Predicted effects of mutations in a nanobody against Bordetella Blc

The target was the outer membrane lipoprotein Blc from Bordetella.

Target sequence: MPRHFVCTLLAALGLAGLAHAAPPPKAVAIDPQRYAGKWYEIARLPTPLQRRCVGDVTVEYTVAPQSALHIDNRCRTKHGDVAAMSGLAVPREQAAGAQYRAEFLQPTPDYWIIGLDSEYRWAVVGSPDRKTLWILSRTPQLPASLLEQARQAARAQGYRLDELRYTPQR

Starting nanobody, numbered sequentially along the chain: QVQLVESGGGLVQPGGSLRLSCAASGFTISTKLMIWVRQAPGKGPEWIAYIYGDINFIRDDSTKGRFTISRDNAKNTLYLQMTSLKPEDTALYYCARRKRRLRYKLYRGPGTQVTVSS

Co-folded model of the target and the binder:
Amino acid sequence: MPRHFVCTLLAALGLAGLAHAAPPPKAVAIDPQRYAGKWYEIARLPTPLQRRCVGDVTVEYTVAPQSALHIDNRCRTKHGDVAAMSGLAVPREQAAGAQYRAEFLQPTPDYWIIGLDSEYRWAVVGSPDRKTLWILSRTPQLPASLLEQARQAARAQGYRLDELRYTPQR
Amino acid sequence: QVQLVESGGGLVQPGGSLRLSCAASGFTISTKLMIWVRQAPGKGPEWIAYIYGDINFIRDDSTKGRFTISRDNAKNTLYLQMTSLKPEDTALYYCARRKRRLRYKLYRGPGTQVTVSS
């Protein structure tokens, strides 16, 4: 008799724990044609995916069929050469806003656009679990007031910026 | 049950051409991101091309417009057409698909050796 009651209580406690999870961030709507083109990484949360990168991190988006985005990531390595990695952002079916599944050779977090400047001068991209984040800019340096807008957009979505690192750009 | 088997490699002189094939079973290749990877002796793996549905891409940095990726859905087979081959193209070539989205594991074949030598 005691074992039956303990098993039932453990199952109930598991479900109650899930009920307190924070809601996911909200992806914003984008115009893919305006979003396409070259972006400079201004800042990121640390990630093993970019261990080789020392600076000049860029991403170029090209509109692909079925509302996908082709992604061409580039960075300078400590040896002075350029590392490149390409993949696809595939839109999630019936998603609100720009929610993408990332398709790369290496495992890559989902790609959600969670903040976007009204004039497309900056964008904030993050994973739904809030463990990855990028601040992107059309220019290699982002003016301080626009950078603060991008940081506020990330904070409003529940991302922690304590370990945000700024990316050297030439 | 997923299997990938490459063929079409061999010894070729500089400037030559080869067509590599990757026969897939256990899944439909048109529904997955399929990639060609090469690995030269003593080097890390190099991703060179991909195809997903009607979208394809080839890294121009490493191939300089010499390679073309394609797929035959009826044969469930992926191709890599290589032209103007150079000694630096010498490598083991294999096709791959990620095993799971958030893991580093791949379904890949044993590869086919391409050797470009005078």

All structures and effects on binding described here were computed predictions, not laboratory measurements.

The first variant, I55S, replaced a CDR2 isoleucine that rested against target P65 and L88. Its predicted effect was to reduce binding, so the starting design remained the incumbent, the best design so far. No reliable binding pose emerged; serine was probably too small and polar to cover these nonpolar residues.

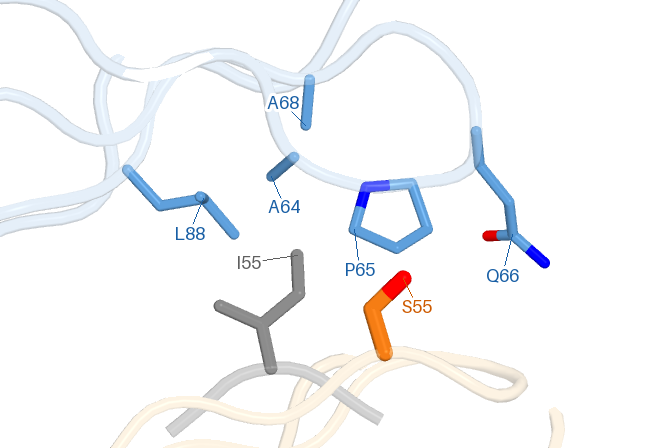
The I55S site, with the old side chain in gray, the new one in orange, and target A64, P65, Q66, A68 and L88 in blue. Dashes in these pictures mark polar contacts in a single prediction; some don't hold up in repeat predictions, and the text doesn't count them.

L106I altered a CDR3 leucine that touched target L105. With this mutation, the complex was expected to be about as stable as before, and the incumbent was kept. Isoleucine made the same contact, suggesting that either branching pattern suited the site.

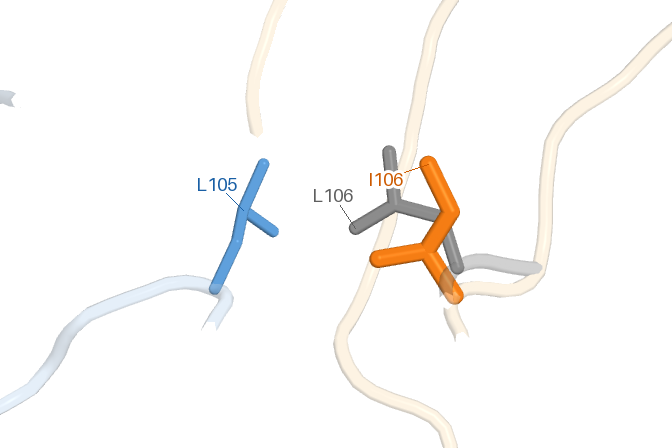
L106I beside target L105, with the old binder superimposed on the new pose.

L33F changed a CDR1 leucine that lay against target E103. The variant's predicted affinity was higher than the incumbent's, and it was carried forward. Phenylalanine kept that contact and also reached target F104, although binder W47 lost touch with target L105. The larger nonpolar ring probably filled this site more completely.

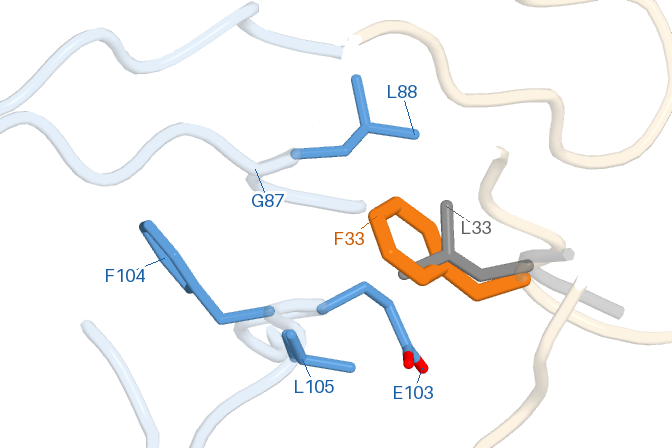
L33F among target G87, L88, E103, F104 and L105.

Y52V replaced a CDR2 tyrosine that contacted target L88 and V90 and hydrogen-bonded to target R101. With it introduced, modelled affinity fell sharply, and it was dropped. The binder could not be placed with confidence. Valine, short and branched close to the backbone, may have been unable to reach target L88.

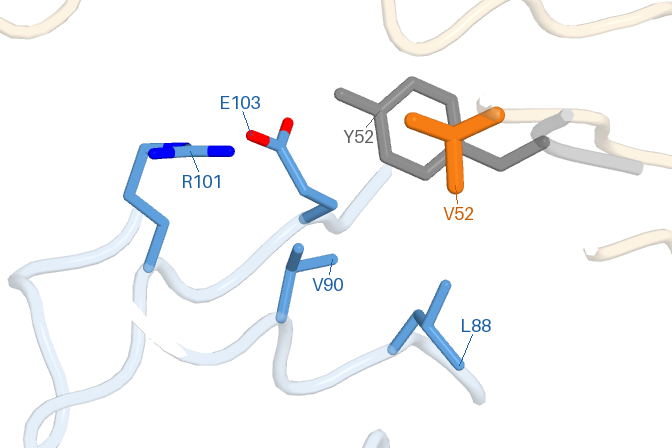
Y52V with target L88, V90, R101 and E103.

F33K put lysine in place of the ring lying against target E103 and F104. Compared with the incumbent, it was predicted to reduce affinity and was not retained. Lysine formed a salt bridge with target E103, and the pose shifted. Binder V37 and P45 met target L105 in place of binder I35, binder W47 gained a backbone hydrogen bond with target S86, and binder Y50 lost its hold on target H70. The charge pair apparently did not repay the lost ring and the rearrangement.

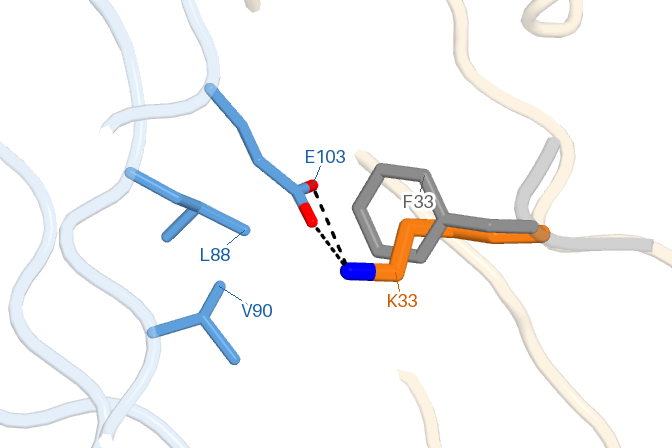
F33K near target L88, V90 and E103, with the old binder superimposed on the new pose.

F33Y added a hydroxyl to the same ring beside target E103 and F104. This mutation greatly weakened predicted binding, and the incumbent stood. No dependable pose was available to explain the result, but the site may have lacked room or a hydrogen-bond partner for the hydroxyl.

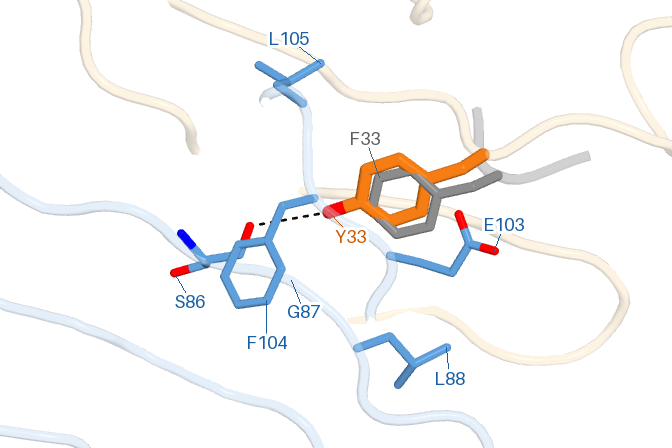
F33Y among target S86, G87, L88, E103, F104 and L105.

F33V exchanged the ring contacting target E103 and F104 for a small aliphatic group. Its computed effect was a large reduction in binding, and it was set aside. The pose was uncertain, but the outcome suggested that nonpolar character was insufficient here without adequate size.

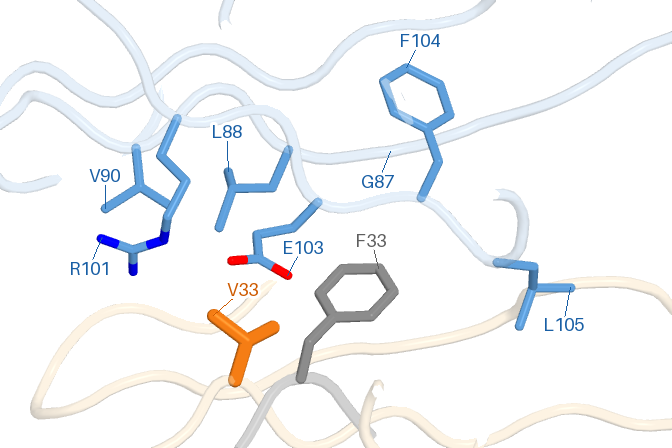
F33V with nearby target residues, including L88, E103 and F104.

Y50S removed a CDR2 tyrosine that lay across target H70, G87 and L88 and hydrogen-bonded to H70 and the G87 backbone. The resulting complex was expected to be less stable, so tyrosine stayed. In a shifted pose, serine kept only the hydrogen bond to target H70. Binder F33, W47 and F57 gained contacts with target L88, L105 and T62, respectively, but binder R98 lost its hydrogen bond to the target F104 backbone and binder R101 its salt bridge to target D110. The tyrosine probably helped to seat the whole binder.

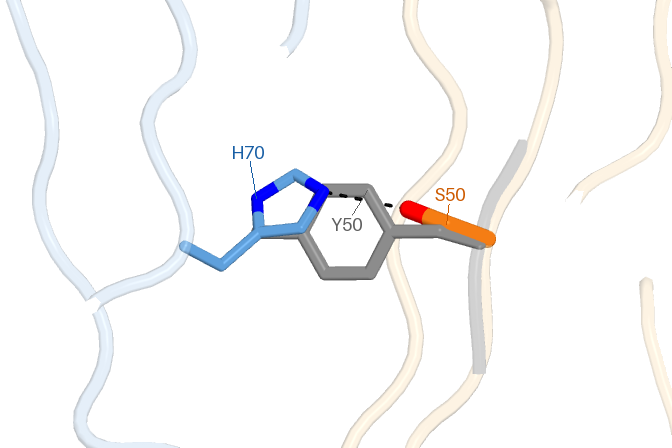
Y50S beside target H70, with the old binder superimposed on the new pose.

Y52L+Y104N changed two tyrosines, one contacting target L88, V90 and R101 and the other, in CDR3, touching target P107. Predicted affinity was higher, and this variant became the incumbent. Binder L52 retained only target L88, while binder N104 still met target P107. Elsewhere, binder R98 stopped packing against target L105, and binder R59 was no longer close to the like-charged target R74. Reduced repulsion may have helped, but neither mutation could be credited alone.

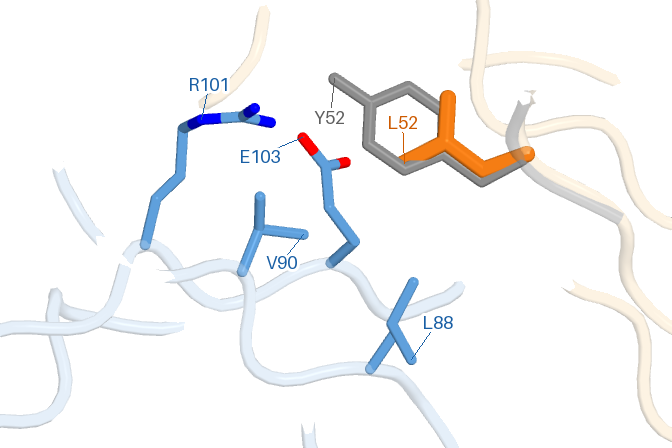
The Y52L site of Y52L+Y104N, with target L88, V90, R101 and E103.

I35M+R103F altered a CDR1 isoleucine resting on target L105 and a CDR3 arginine that only grazed target P107. With both introduced, modelled affinity held roughly steady, and the incumbent was unchanged. Methionine still met target L105 and phenylalanine remained marginal, consistent with an interface that had changed little.

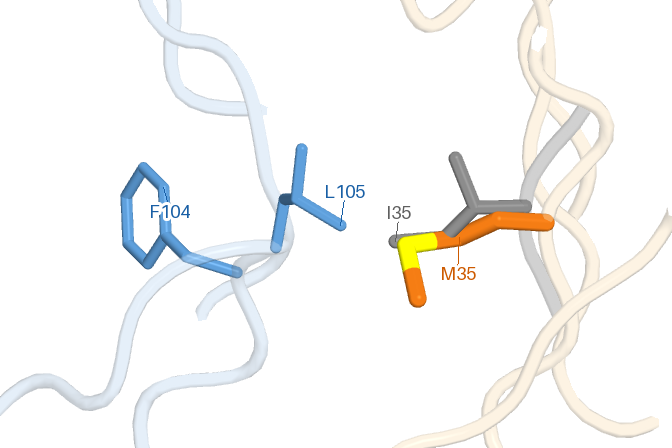
The I35M site of I35M+R103F, with target F104 and L105.

F33L+R101G restored leucine at the position facing target E103 and F104, and removed a CDR3 arginine that touched the target's own R101 and paired with target D110. Relative to the incumbent, the pair was predicted to reduce affinity greatly and was rejected. Leucine reached only target E103, and glycine made no persistent contact. The earlier comparison at position 33 implicated the lost ring; the missing salt bridge may have added to the cost.

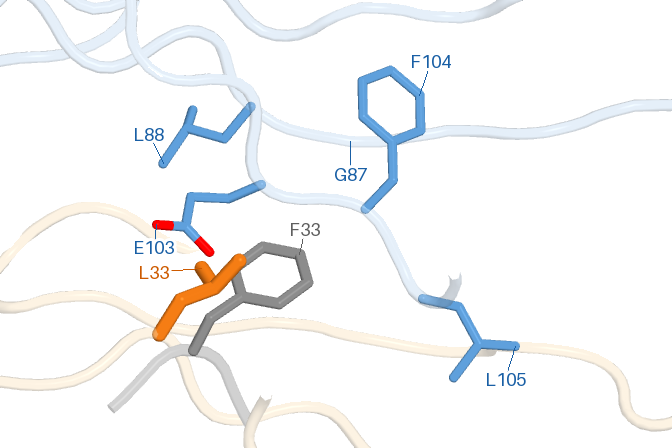
The F33L site of F33L+R101G, with target G87, L88, E103, F104 and L105.

Y50L+R98E replaced the tyrosine spanning target H70, S86, G87 and L88, and a CDR3 arginine that hydrogen-bonded to the target L105 backbone and touched target P107. Together they weakened predicted binding, and neither was kept. Leucine still covered target S86, G87 and L88 but lost H70 and both hydrogen bonds, while glutamate merely rested against target L105. Binder F33 gained target G87 and L88, and binder W47 gained target H70, whereas binder L52 and R101 stopped packing against target L88 and R101, respectively. The lost hydrogen bonds probably mattered, although the two mutations' effects could not be separated.

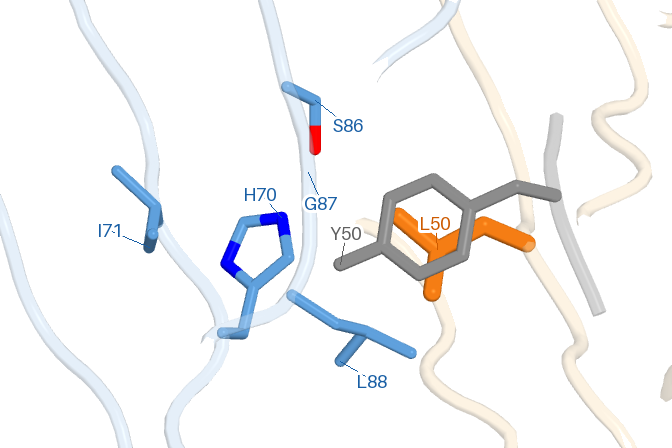
The Y50L site of Y50L+R98E, with target H70, I71, S86, G87 and L88.

F33N substituted a small amide for the ring against target E103 and F104. Its computed effect was a severe reduction in binding, and phenylalanine was kept. No trustworthy pose was obtained. Asparagine presumably offered neither the bulk nor the nonpolar surface suited to this site.

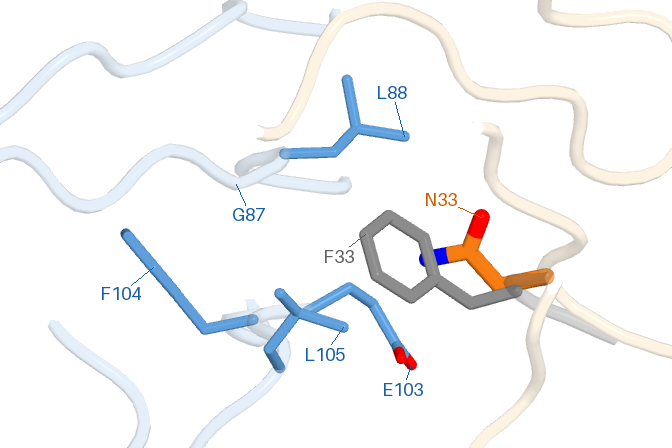
F33N among target G87, L88, E103, F104 and L105.

F57K changed a CDR2 phenylalanine that leaned on target H70. With this mutation, the complex was expected to be far more stable, and the variant became the incumbent. Lysine kept that contact and added a salt bridge to target D72, while binder V37 came into contact with target L105. Its long hydrocarbon stem probably stood in for the ring while bringing a positive charge to the neighbouring aspartate.

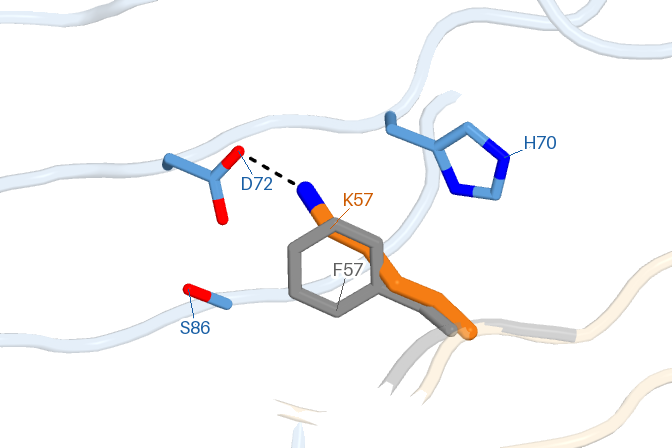
F57K with target H70, D72 and S86.

Y50W+R98K altered the tyrosine lying across target H70, S86, G87 and L88, and the arginine that bonded to the target L105 backbone and touched target Q106 and P107. Predicted affinity was far lower than the incumbent's, and the variant was discarded. Without a reliable pose, the cause remained unclear. Tryptophan may have been too bulky and lacked the tyrosine hydroxyl, while lysine may not have reproduced arginine's hydrogen bonding.

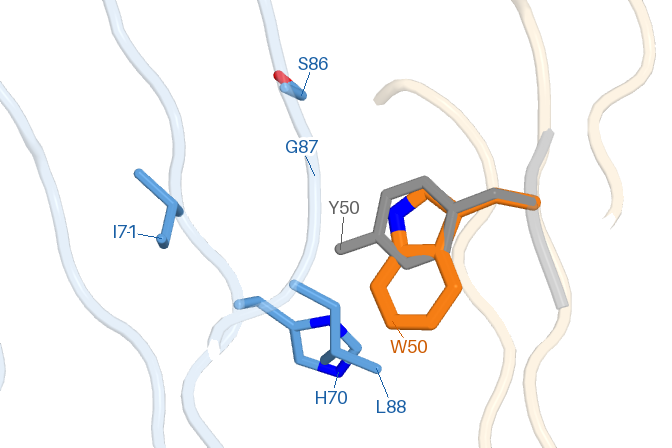
The Y50W site of Y50W+R98K, superimposed on the earlier design's pose, with target H70, I71, S86, G87 and L88.

F33V was tested again in the new incumbent, where the ring contacted target L88, E103 and F104. With valine introduced, modelled affinity fell steeply, and the incumbent stood. Valine touched only target E103, supporting the inference that it was too small to span this site.

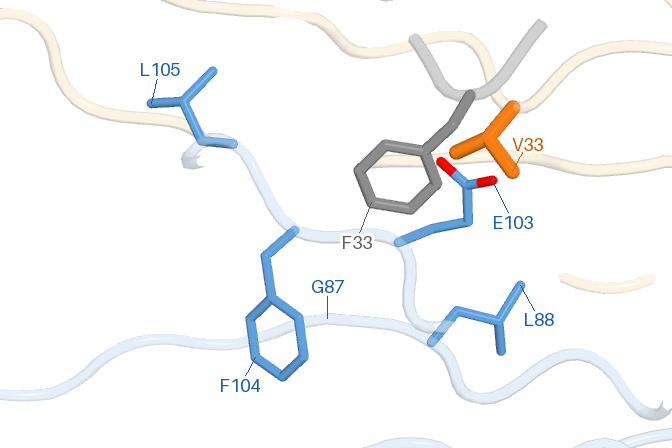
F33V with target G87, L88, E103, F104 and L105.

R59F replaced a CDR2 arginine that only brushed target A84. Compared with the incumbent, it was predicted to reduce affinity greatly and was not retained. Phenylalanine settled against target S86, and binder W47, L52 and I55 gained contacts with target L105, V90 and A64, respectively. However, binder F33 lost target F104, and binder V37 and L106 both lost target L105. The new ring may have disturbed more valuable packing elsewhere, although the contacts did not clearly explain so large a loss.

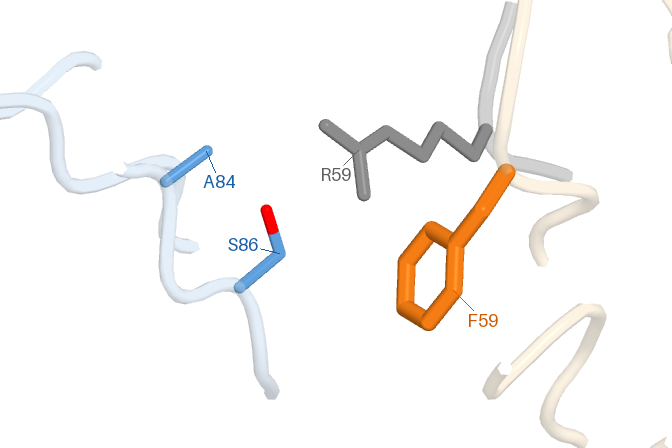
R59F beside target A84 and S86.

The best design overall carried L33F+Y52L+F57K+Y104N. It was predicted to bind far better than the starting nanobody, and its interface was modelled with confidence.

Final sequence: QVQLVESGGGLVQPGGSLRLSCAASGFTISTKFMIWVRQAPGKGPEWIAYILGDINKIRDDSTKGRFTISRDNAKNTLYLQMTSLKPEDTALYYCARRKRRLRNKLYRGPGTQVTVSS

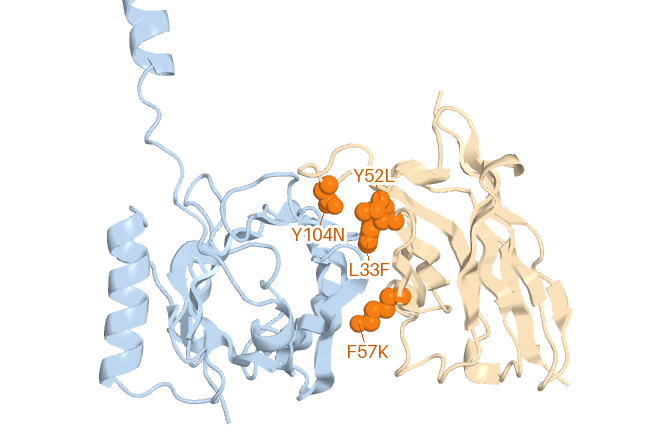
The whole final complex, with the target in pale blue, the binder in pale orange, and the side chains that differ from the start as orange spheres.

Taken together, the predictions favored a binder that covered the nonpolar surface around target L88 and the loop bearing target F104 and L105. Binder position 33 called for phenylalanine, which outranked leucine, valine, asparagine, lysine and even tyrosine. Position 50 did best with tyrosine, whose ring covered target S86 to L88 and whose hydrogen bonds reached target H70 and the G87 backbone. Isoleucine was preferred to serine at position 55, and position 52 accepted tyrosine or, alongside Y104N, leucine, but not valine. Binder positions 35 and 106, against target L105, appeared to tolerate nonpolar side chains of similar size.

Around this core, the predictions favored complementary charges, most clearly lysine at binder position 57 opposite target D72. The final model also paired binder R101 with target D110 and binder D61 with target R74, and bonded binder R98 to the target L105 backbone, although none of those three binder residues was tested alone. The changes to avoid, by these predictions, were smaller or more polar side chains at positions 33 and 55, replacement of the tyrosine at 50, and phenylalanine at the seemingly peripheral position 59.